Minibinder designs against the iron-sulfur cluster regulator IscR

Target, bacterial IscR: MKIVPTRRTDYAIRALVYLARDEDQMVTASKLSEEMAIPKGFLHQILPILRRSGLVTSRPGRTGGYLLARPADEVTLLDIVEATEGPLDGGECALKGGPCHWEEVCAVHWVWSASKDAFADQLREATLARIAADDLALADGTATIPLDAHRGKKRTS

Starting binder, 67 residues: DDEDEAEEMMIKLIFGAYYYSKNDDKEAKKYLKEALKIVSKLIKKGENEFLYNILKFIILRILEKLS

Structure prediction before any mutation:
């Protein structure tokens, strides 16, 4: 997995957040594109990925569209990132599987792997339901995103 | 470049999470405050702002727990 998530991940999150607003409501690709400002070209690439990963389901036809495949409180940010970017911890130690003879090289690899695991734990704690609730509250003018205006930044500096 | 900034932000965030998991509050705060500064700048540029706002929330949540 690349260390920097791509535009694909950003647009995937937008689509999923919109679907999470009403988990029973079928939403067309055109509606997702319009409401979440997702370019149609990207959306056509992203929706098949999300479907194959088990994050959305689709129904064809005039009354068709997309739904979340799982409850939003069971979908994590880690699930979304791994669906779009590949496994966070999926990098193989390269060229051979043998033990590392260089203690310095081993130590750097271990710290980096442990660091990615700690980050993955933070992504696993963030559910789609929480992300969608924060986004919806922002849209209604009740959210504190950015928190720096009300709680985090002013209080911690 | 913007790509270099995003990589730096991610590295700082990842190490901040690591030190948080190890209960090293001083190092965790150091890296997370640096990551926060960079991600806030990236958001103003308008690329990937949805994702970056979510990462910013994660950073702020951890910093609040450390305060």
């Amino acid at each position: 997995m690349k260390i920097v998530p791509t535009r694909r991940t950003d647009y995937a999150i937008r689509a999923l957040v919109y679907l999470a607003r009403d988990e029973d409501q079928m939403v067309t690709a055109s509606k997702l594109s319009e409401e979440m400002a997702i370019p149609k070209g990207f959306l056509h690439q992203i929706l098949p990925i999300l479907r194959r990963s088990g994050l959305v389901t689709s129904r064809p036809g005039r009354t068709g569209g997309y739904l979340l495949a799982r409850p939003a409180d069971e979908v994590t940010l880690l699930d979304i990132v791994e669906a779009t970017e590949g496994p966070l911890d999926g990098g193989e130690c390269a060229l051979k599987g043998g033990p590392c003879h260089w203690e310095e090289v081993c130590a750097v690899h271990w710290v980096w792997s442990a660091s990615k695991d700690a980050f993955a734990d933070q992504l696993r704690e963030a559910t789609l339901a929480r992300i969608a609730a924060d986004d919806l509250a922002l849209a209604d003018g009740t959210a504190t995103i950015p928190l720096d205006a009300h709680r985090g930044k002013k209080r911690t500096s | 470049d913007d790509e270099d900034e995003a990589e730096e932000m991610m590295i700082k965030l990842i190490f901040g999470a690591y030190y948080y998991s190890k209960n090293d509050d001083k190092e965790a705060k150091k890296y997370l405050k640096e990551a926060l500064k960079i991600v806030s700048k990236l958001i103003k540029k308008g690329e990937n702002e949805f994702l970056y706002n979510i990462l910013k929330f994660i950073i702020l949540r951890i910093l609040e727990k450390l305060s």

The site on IscR took in the N-terminal loop (Ile3 to Thr6), the helix after it (Arg7 to Arg14), Leu77, helical surfaces from Trp112 to Leu138, and a loop near the C-terminus. The starting binder laid helix 1 against the target's Ile3, Val4, Trp112 and Phe119, while helix 3 reached the target's Asp10, Ile13, Gln122 and Ile131. Every structure and binding effect described here came from computation, not experiment. Each design was made from, and compared with, the best one so far, called the template.

Design 1. Leu55Met changed a helix 3 leucine that only grazed the target's Phe119. The design was predicted to bind worse, and the template was kept. Methionine brushed the target's Leu77, Phe119 and Leu123 without settling against them, and binder Ala17 lost its contact with Phe119. The longer, more flexible chain may have disturbed the neighbouring packing.

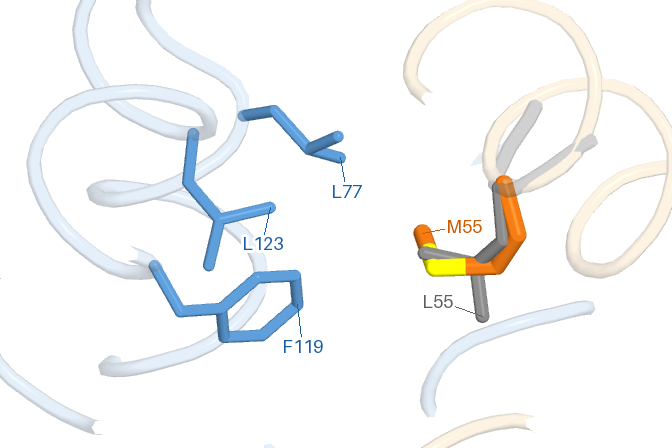
Leu55Met beside target Leu77, Phe119 and Leu123, with the old side chain gray, the new one orange and target residues blue. Only one of the repeated predictions is pictured each time, with dashes for its possible hydrogen bonds; the discussion ignores those that don't recur across predictions.

Design 2. Asn48Tyr+Arg61Val replaced a loop asparagine lying against the target's Arg7 and Asp10, and a helix 3 arginine salt-bridged to the target's Glu125. Predicted binding was far worse, and the pair was dropped. Tyrosine kept the asparagine's contacts and added the target's Thr6, but valine made no lasting contact. Losing the salt bridge is a plausible cause, although the two substitutions were not separated.

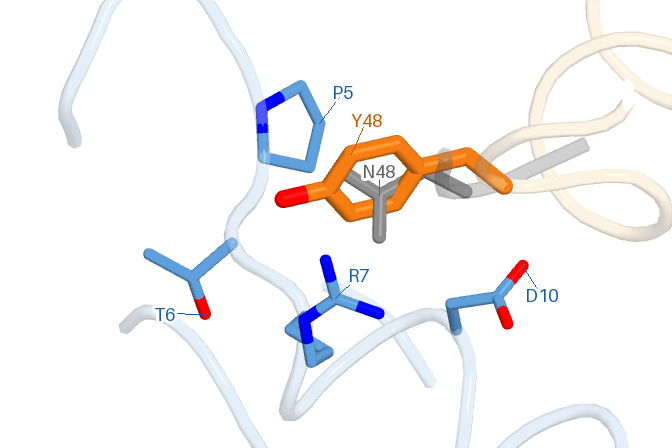
Asn48Tyr with target Pro5, Thr6, Arg7 and Asp10.

Design 3. Ile58Met altered a helix 3 residue in faint contact with the target's Leu77, Gln122 and Leu123. This design was predicted to bind better and became the template. Methionine rested firmly against Gln122 and Leu123, probably because its unbranched chain could span a gap that isoleucine left open.

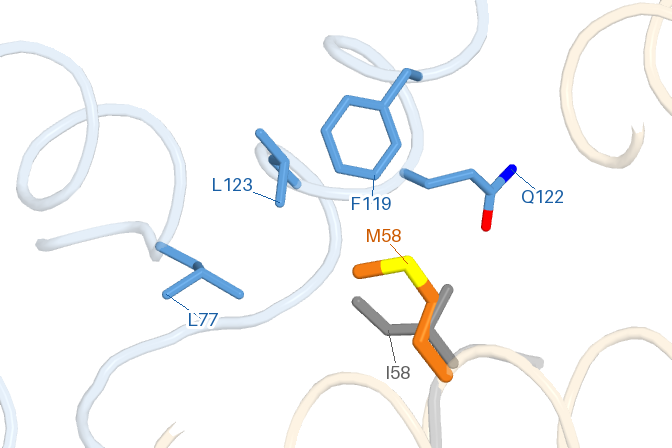
Ile58Met among target Leu77, Phe119, Gln122 and Leu123.

Design 4. Ser21Lys+Phe50Ala combined substitutions in helices 1 and 3. Ser21 had skimmed the target's Ala118, while Phe50 had touched the target's Ile13, Arg14, Val17, Met36 and Asp135 and made a backbone hydrogen bond to Asp10. Predicted binding improved, and both were carried forward. Lysine lay against Ala118 and formed a salt bridge with the target's Asp121, and alanine kept the backbone bond. Binder Leu51, Asn53 and Val54's precursor Ile54 gained contacts with target Ile13, Leu138 and Leu77, respectively, though binder Glu49 lost its salt bridge to Arg14. The new charge pair, a closer seating of helix 3 without the ring, or both could account for the gain.

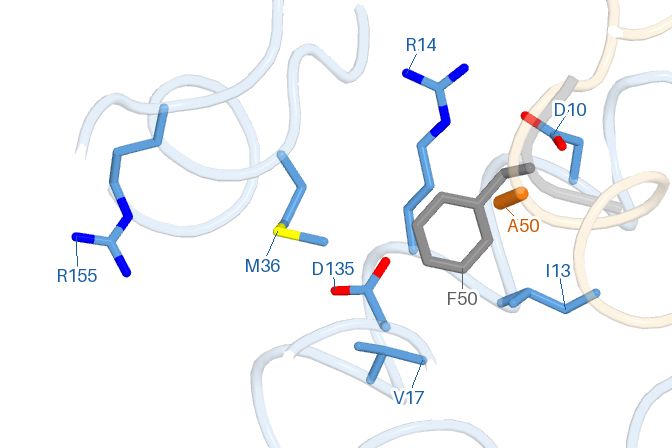
Phe50Ala with target Asp10, Ile13, Arg14, Val17, Met36 and Asp135.

Design 5. Glu49Val changed a residue at the start of helix 3 that made a backbone hydrogen bond to the target's Asp10. Predicted binding was about the same, so the template stood. Valine made the same bond, as would be expected of an interaction that uses the main chain.

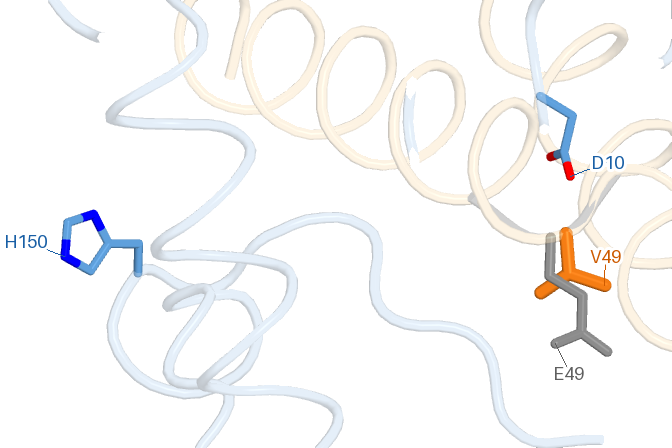
Glu49Val near target Asp10 and His150.

Design 6. Asn48Leu replaced the loop asparagine, which now touched only the target's Asp10. The prediction hardly moved, and asparagine was retained. Leucine reached the target's Pro5, Thr6 and Arg7 as well, and binder Glu3 paired with target Lys2, but binder Ala6 lost target Val4. These gains and losses may have offset each other.

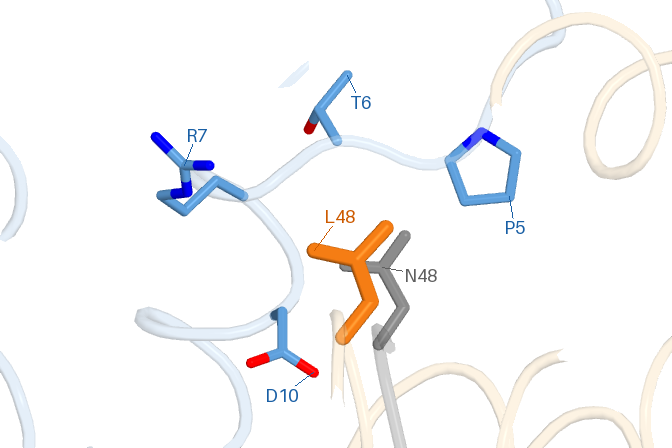
Asn48Leu alongside target Pro5, Thr6, Arg7 and Asp10.

Design 7. Tyr20Phe removed the hydroxyl from a helix 1 tyrosine in light contact with the target's Gln122. The design was predicted to bind about as well as the template and was not adopted. Phenylalanine sat more firmly against Gln122, but neither that contact nor the hydroxyl appeared to matter much.

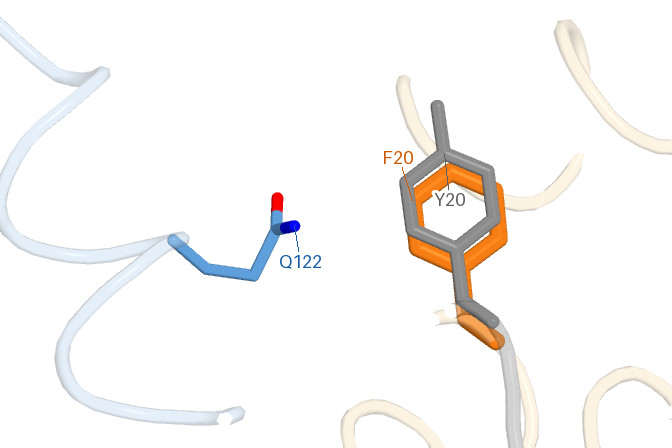
Tyr20Phe next to target Gln122.

Design 8. Phe15Met exchanged a helix 1 ring that rested on the target's Trp112 and Ser115. There was no clear change in predicted binding, and phenylalanine stayed. Methionine only brushed the target's Val111 and Ser115, which suggests that the ring's contact with Trp112 contributed little.

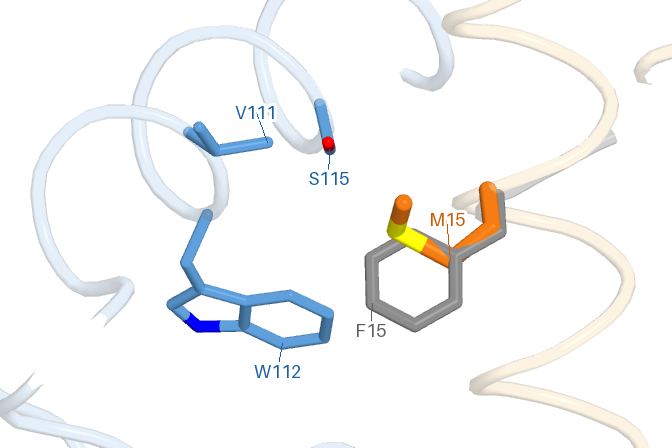
Phe15Met with target Val111, Trp112 and Ser115.

Design 9. Phe57Leu shortened a helix 3 side chain lying against the target's Asp134, Leu138 and Ile145. Predicted binding remained level, leaving the template in place. Leucine kept only Asp134, while binder Ile54 lost target Leu77 and binder Leu60 lost target Ile145. The contacts do not explain why these losses were tolerated.

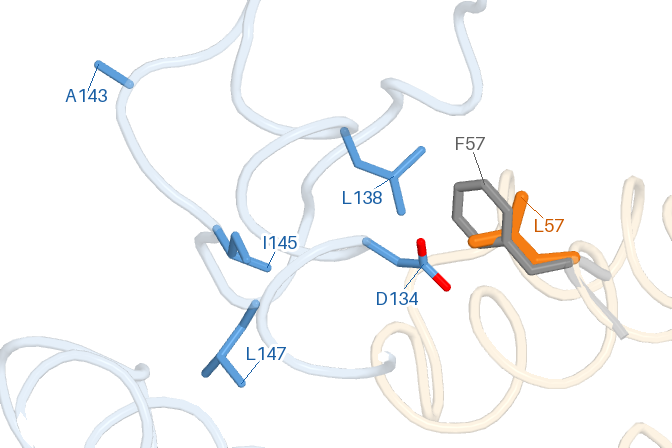
Phe57Leu with target Asp134, Leu138, Ala143, Ile145 and Leu147.

Design 10. Arg61Leu replaced the helix 3 arginine, which in this template formed a salt bridge with the target's Asp134 and lay against the target's Arg130 despite their like charges. The design was predicted to bind far worse and was discarded. Leucine touched the target's Pro146 instead, and binder Phe57 lost target Leu138. Together with design 2, this suggests that position 61 needed a long, positive side chain able to reach an acidic partner.

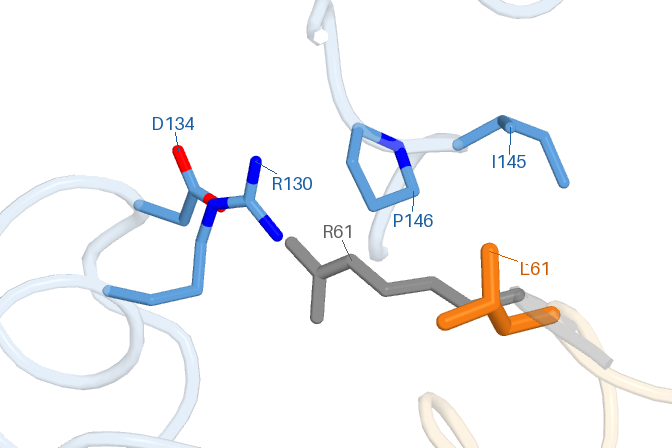
Arg61Leu with target Arg130, Asp134, Ile145 and Pro146.

Design 11. Lys21Tyr+Lys56Arg changed the lysine that touched the target's Ala118 and paired with Asp121, along with a helix 3 lysine that had no persistent target contact. Predicted binding fell, so both lysines were kept. Tyrosine still touched Ala118 but gave up the salt bridge, and arginine reached the target's Ile145. The missing charge pair is the likelier cause, though neither substitution was tried alone.

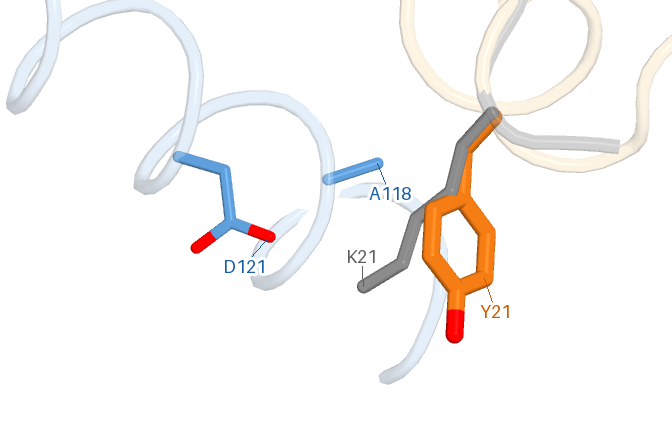
Lys21Tyr beside target Ala118 and Asp121.

Design 12. Phe15His+Leu60Ala altered the ring on the target's Trp112 and Ser115 and a helix 3 leucine on the target's Ile145. The pair left predicted binding essentially unchanged and was not taken forward. Histidine held no contact, and alanine only grazed the target's Ile145 and Leu147. Both positions seemed peripheral, in agreement with design 8 for position 15.

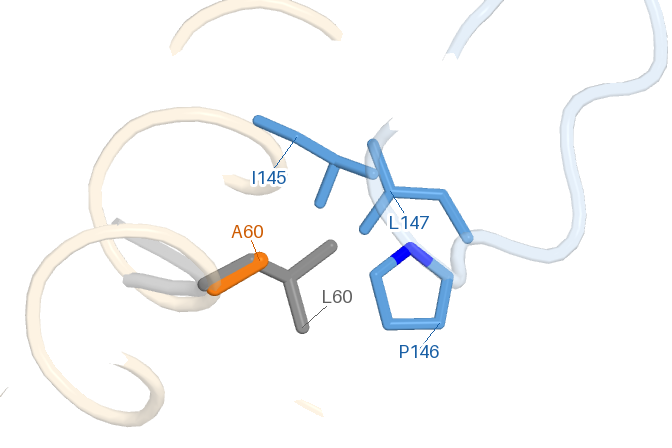
Leu60Ala near target Ile145, Pro146 and Leu147.

Design 13. Glu7Pro+Ile43Leu changed a helix 1 glutamate touching the target's Val4 and a helix 2 isoleucine with no stable target contact. The design was predicted to bind much like the template, which was retained. Proline still touched Val4, leucine stayed clear of the target, and binder Phe57 lost target Ile145. Proline usually disrupts helices but may have been tolerated this near the N-terminus.

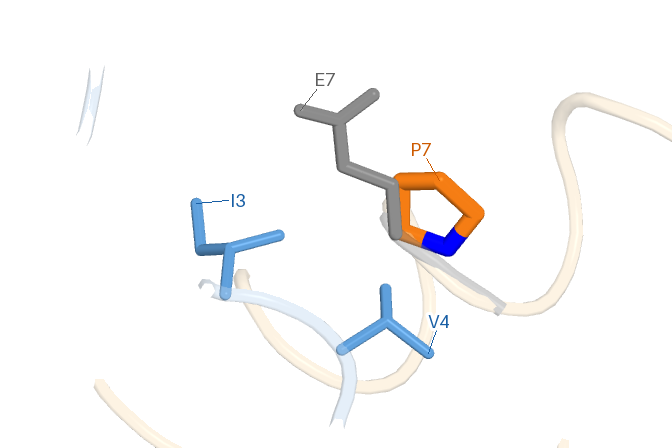
Glu7Pro beside target Ile3 and Val4.

Design 14. Lys44Val replaced a helix 2 lysine that did not consistently touch the target. No real difference in binding was predicted, and the template carried on. Valine also stayed out of the interface, which probably explains the result, and binder Phe57 again lost target Ile145 at no evident cost.

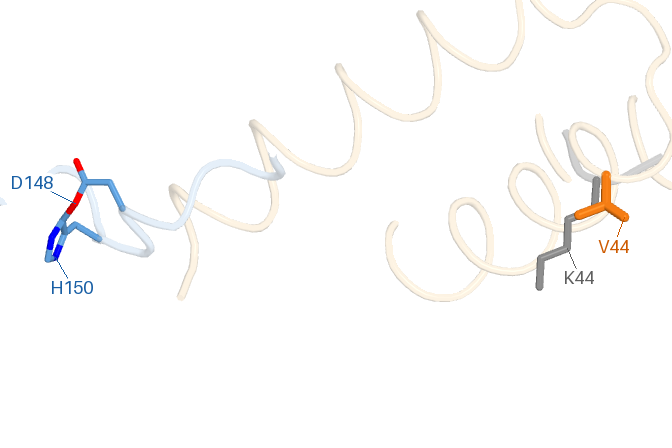
Lys44Val with target Asp148 and His150.

Design 15. Ile54Val trimmed a methyl group from a helix 3 residue nestled against the target's Ile13, Leu77 and Ile131. Binding was predicted to be better, and this became the new template. Valine touched the same residues, so the contacts alone do not explain the gain. The smaller side chain may have fitted this hydrophobic patch with less crowding.

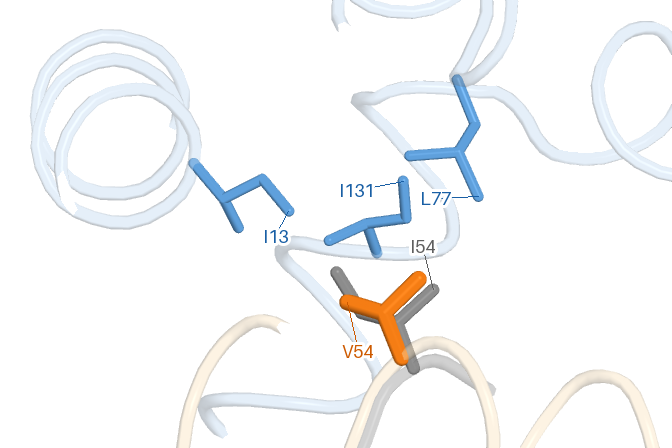
Ile54Val among target Ile13, Leu77 and Ile131.

Design 16. Ile62Met changed a helix 3 residue resting on the target's Gln122. Predicted binding was comparable, and isoleucine was kept. Methionine made the same contact, so its extra reach apparently offered nothing here.

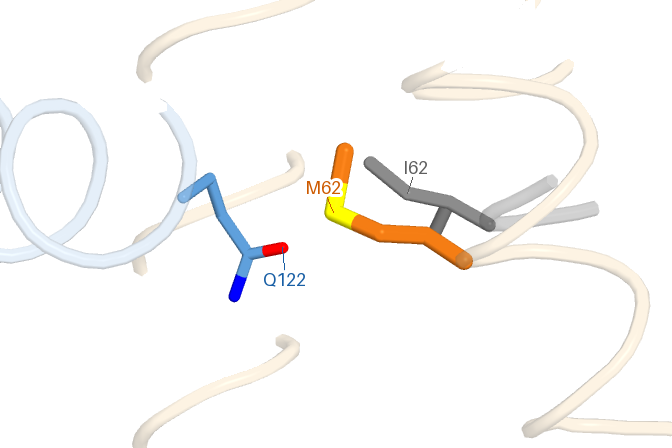
Ile62Met against target Gln122.

The best design overall was design 15, carrying Ser21Lys+Phe50Ala+Ile54Val+Ile58Met. It was predicted to bind far better than the starting binder, with a confidently modelled interface.

Final binder: DDEDEAEEMMIKLIFGAYYYKKNDDKEAKKYLKEALKIVSKLIKKGENEALYNVLKFMILRILEKLS

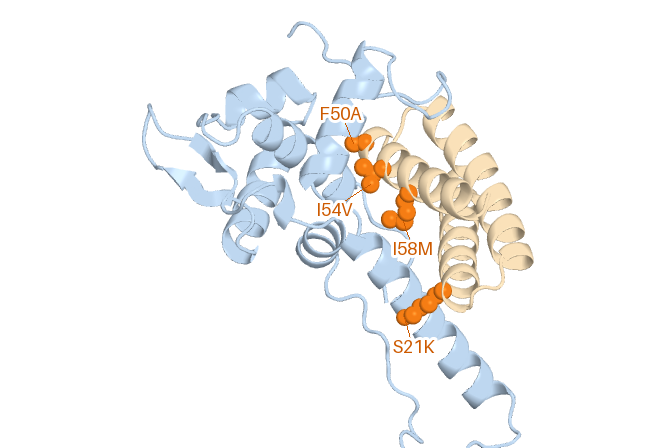
The final complex, with the target pale blue, the binder pale orange and side chains that differ from the start shown as orange spheres.

The predictions favored a closely fitted hydrophobic centre flanked by positive charges. On helix 3, that meant a small valine at 54 against target Ile13, Leu77 and Ile131, a longer methionine at 58 against target Gln122 and Leu123, and leucine rather than methionine at 55. Arginine at 61, paired with target Asp134, had the clearest support among the charges. Lysine at 21, paired with target Asp121, and alanine at 50 were favored as a pair. In the final model, binder residues 49 to 51 also made backbone hydrogen bonds to target Asp10, and binder Met10, Leu13 and Ile14 covered target Phe119, though those three were never varied.

Binder positions 7, 15, 20, 43, 44, 49, 57, 60 and 62 tolerated the substitutions tried, as did 48 with leucine, but gained nothing in predicted binding. The predictions argued against replacing Arg61 with a hydrophobic residue, probably against losing the charge at 21, and against assuming that more contacts make a better design.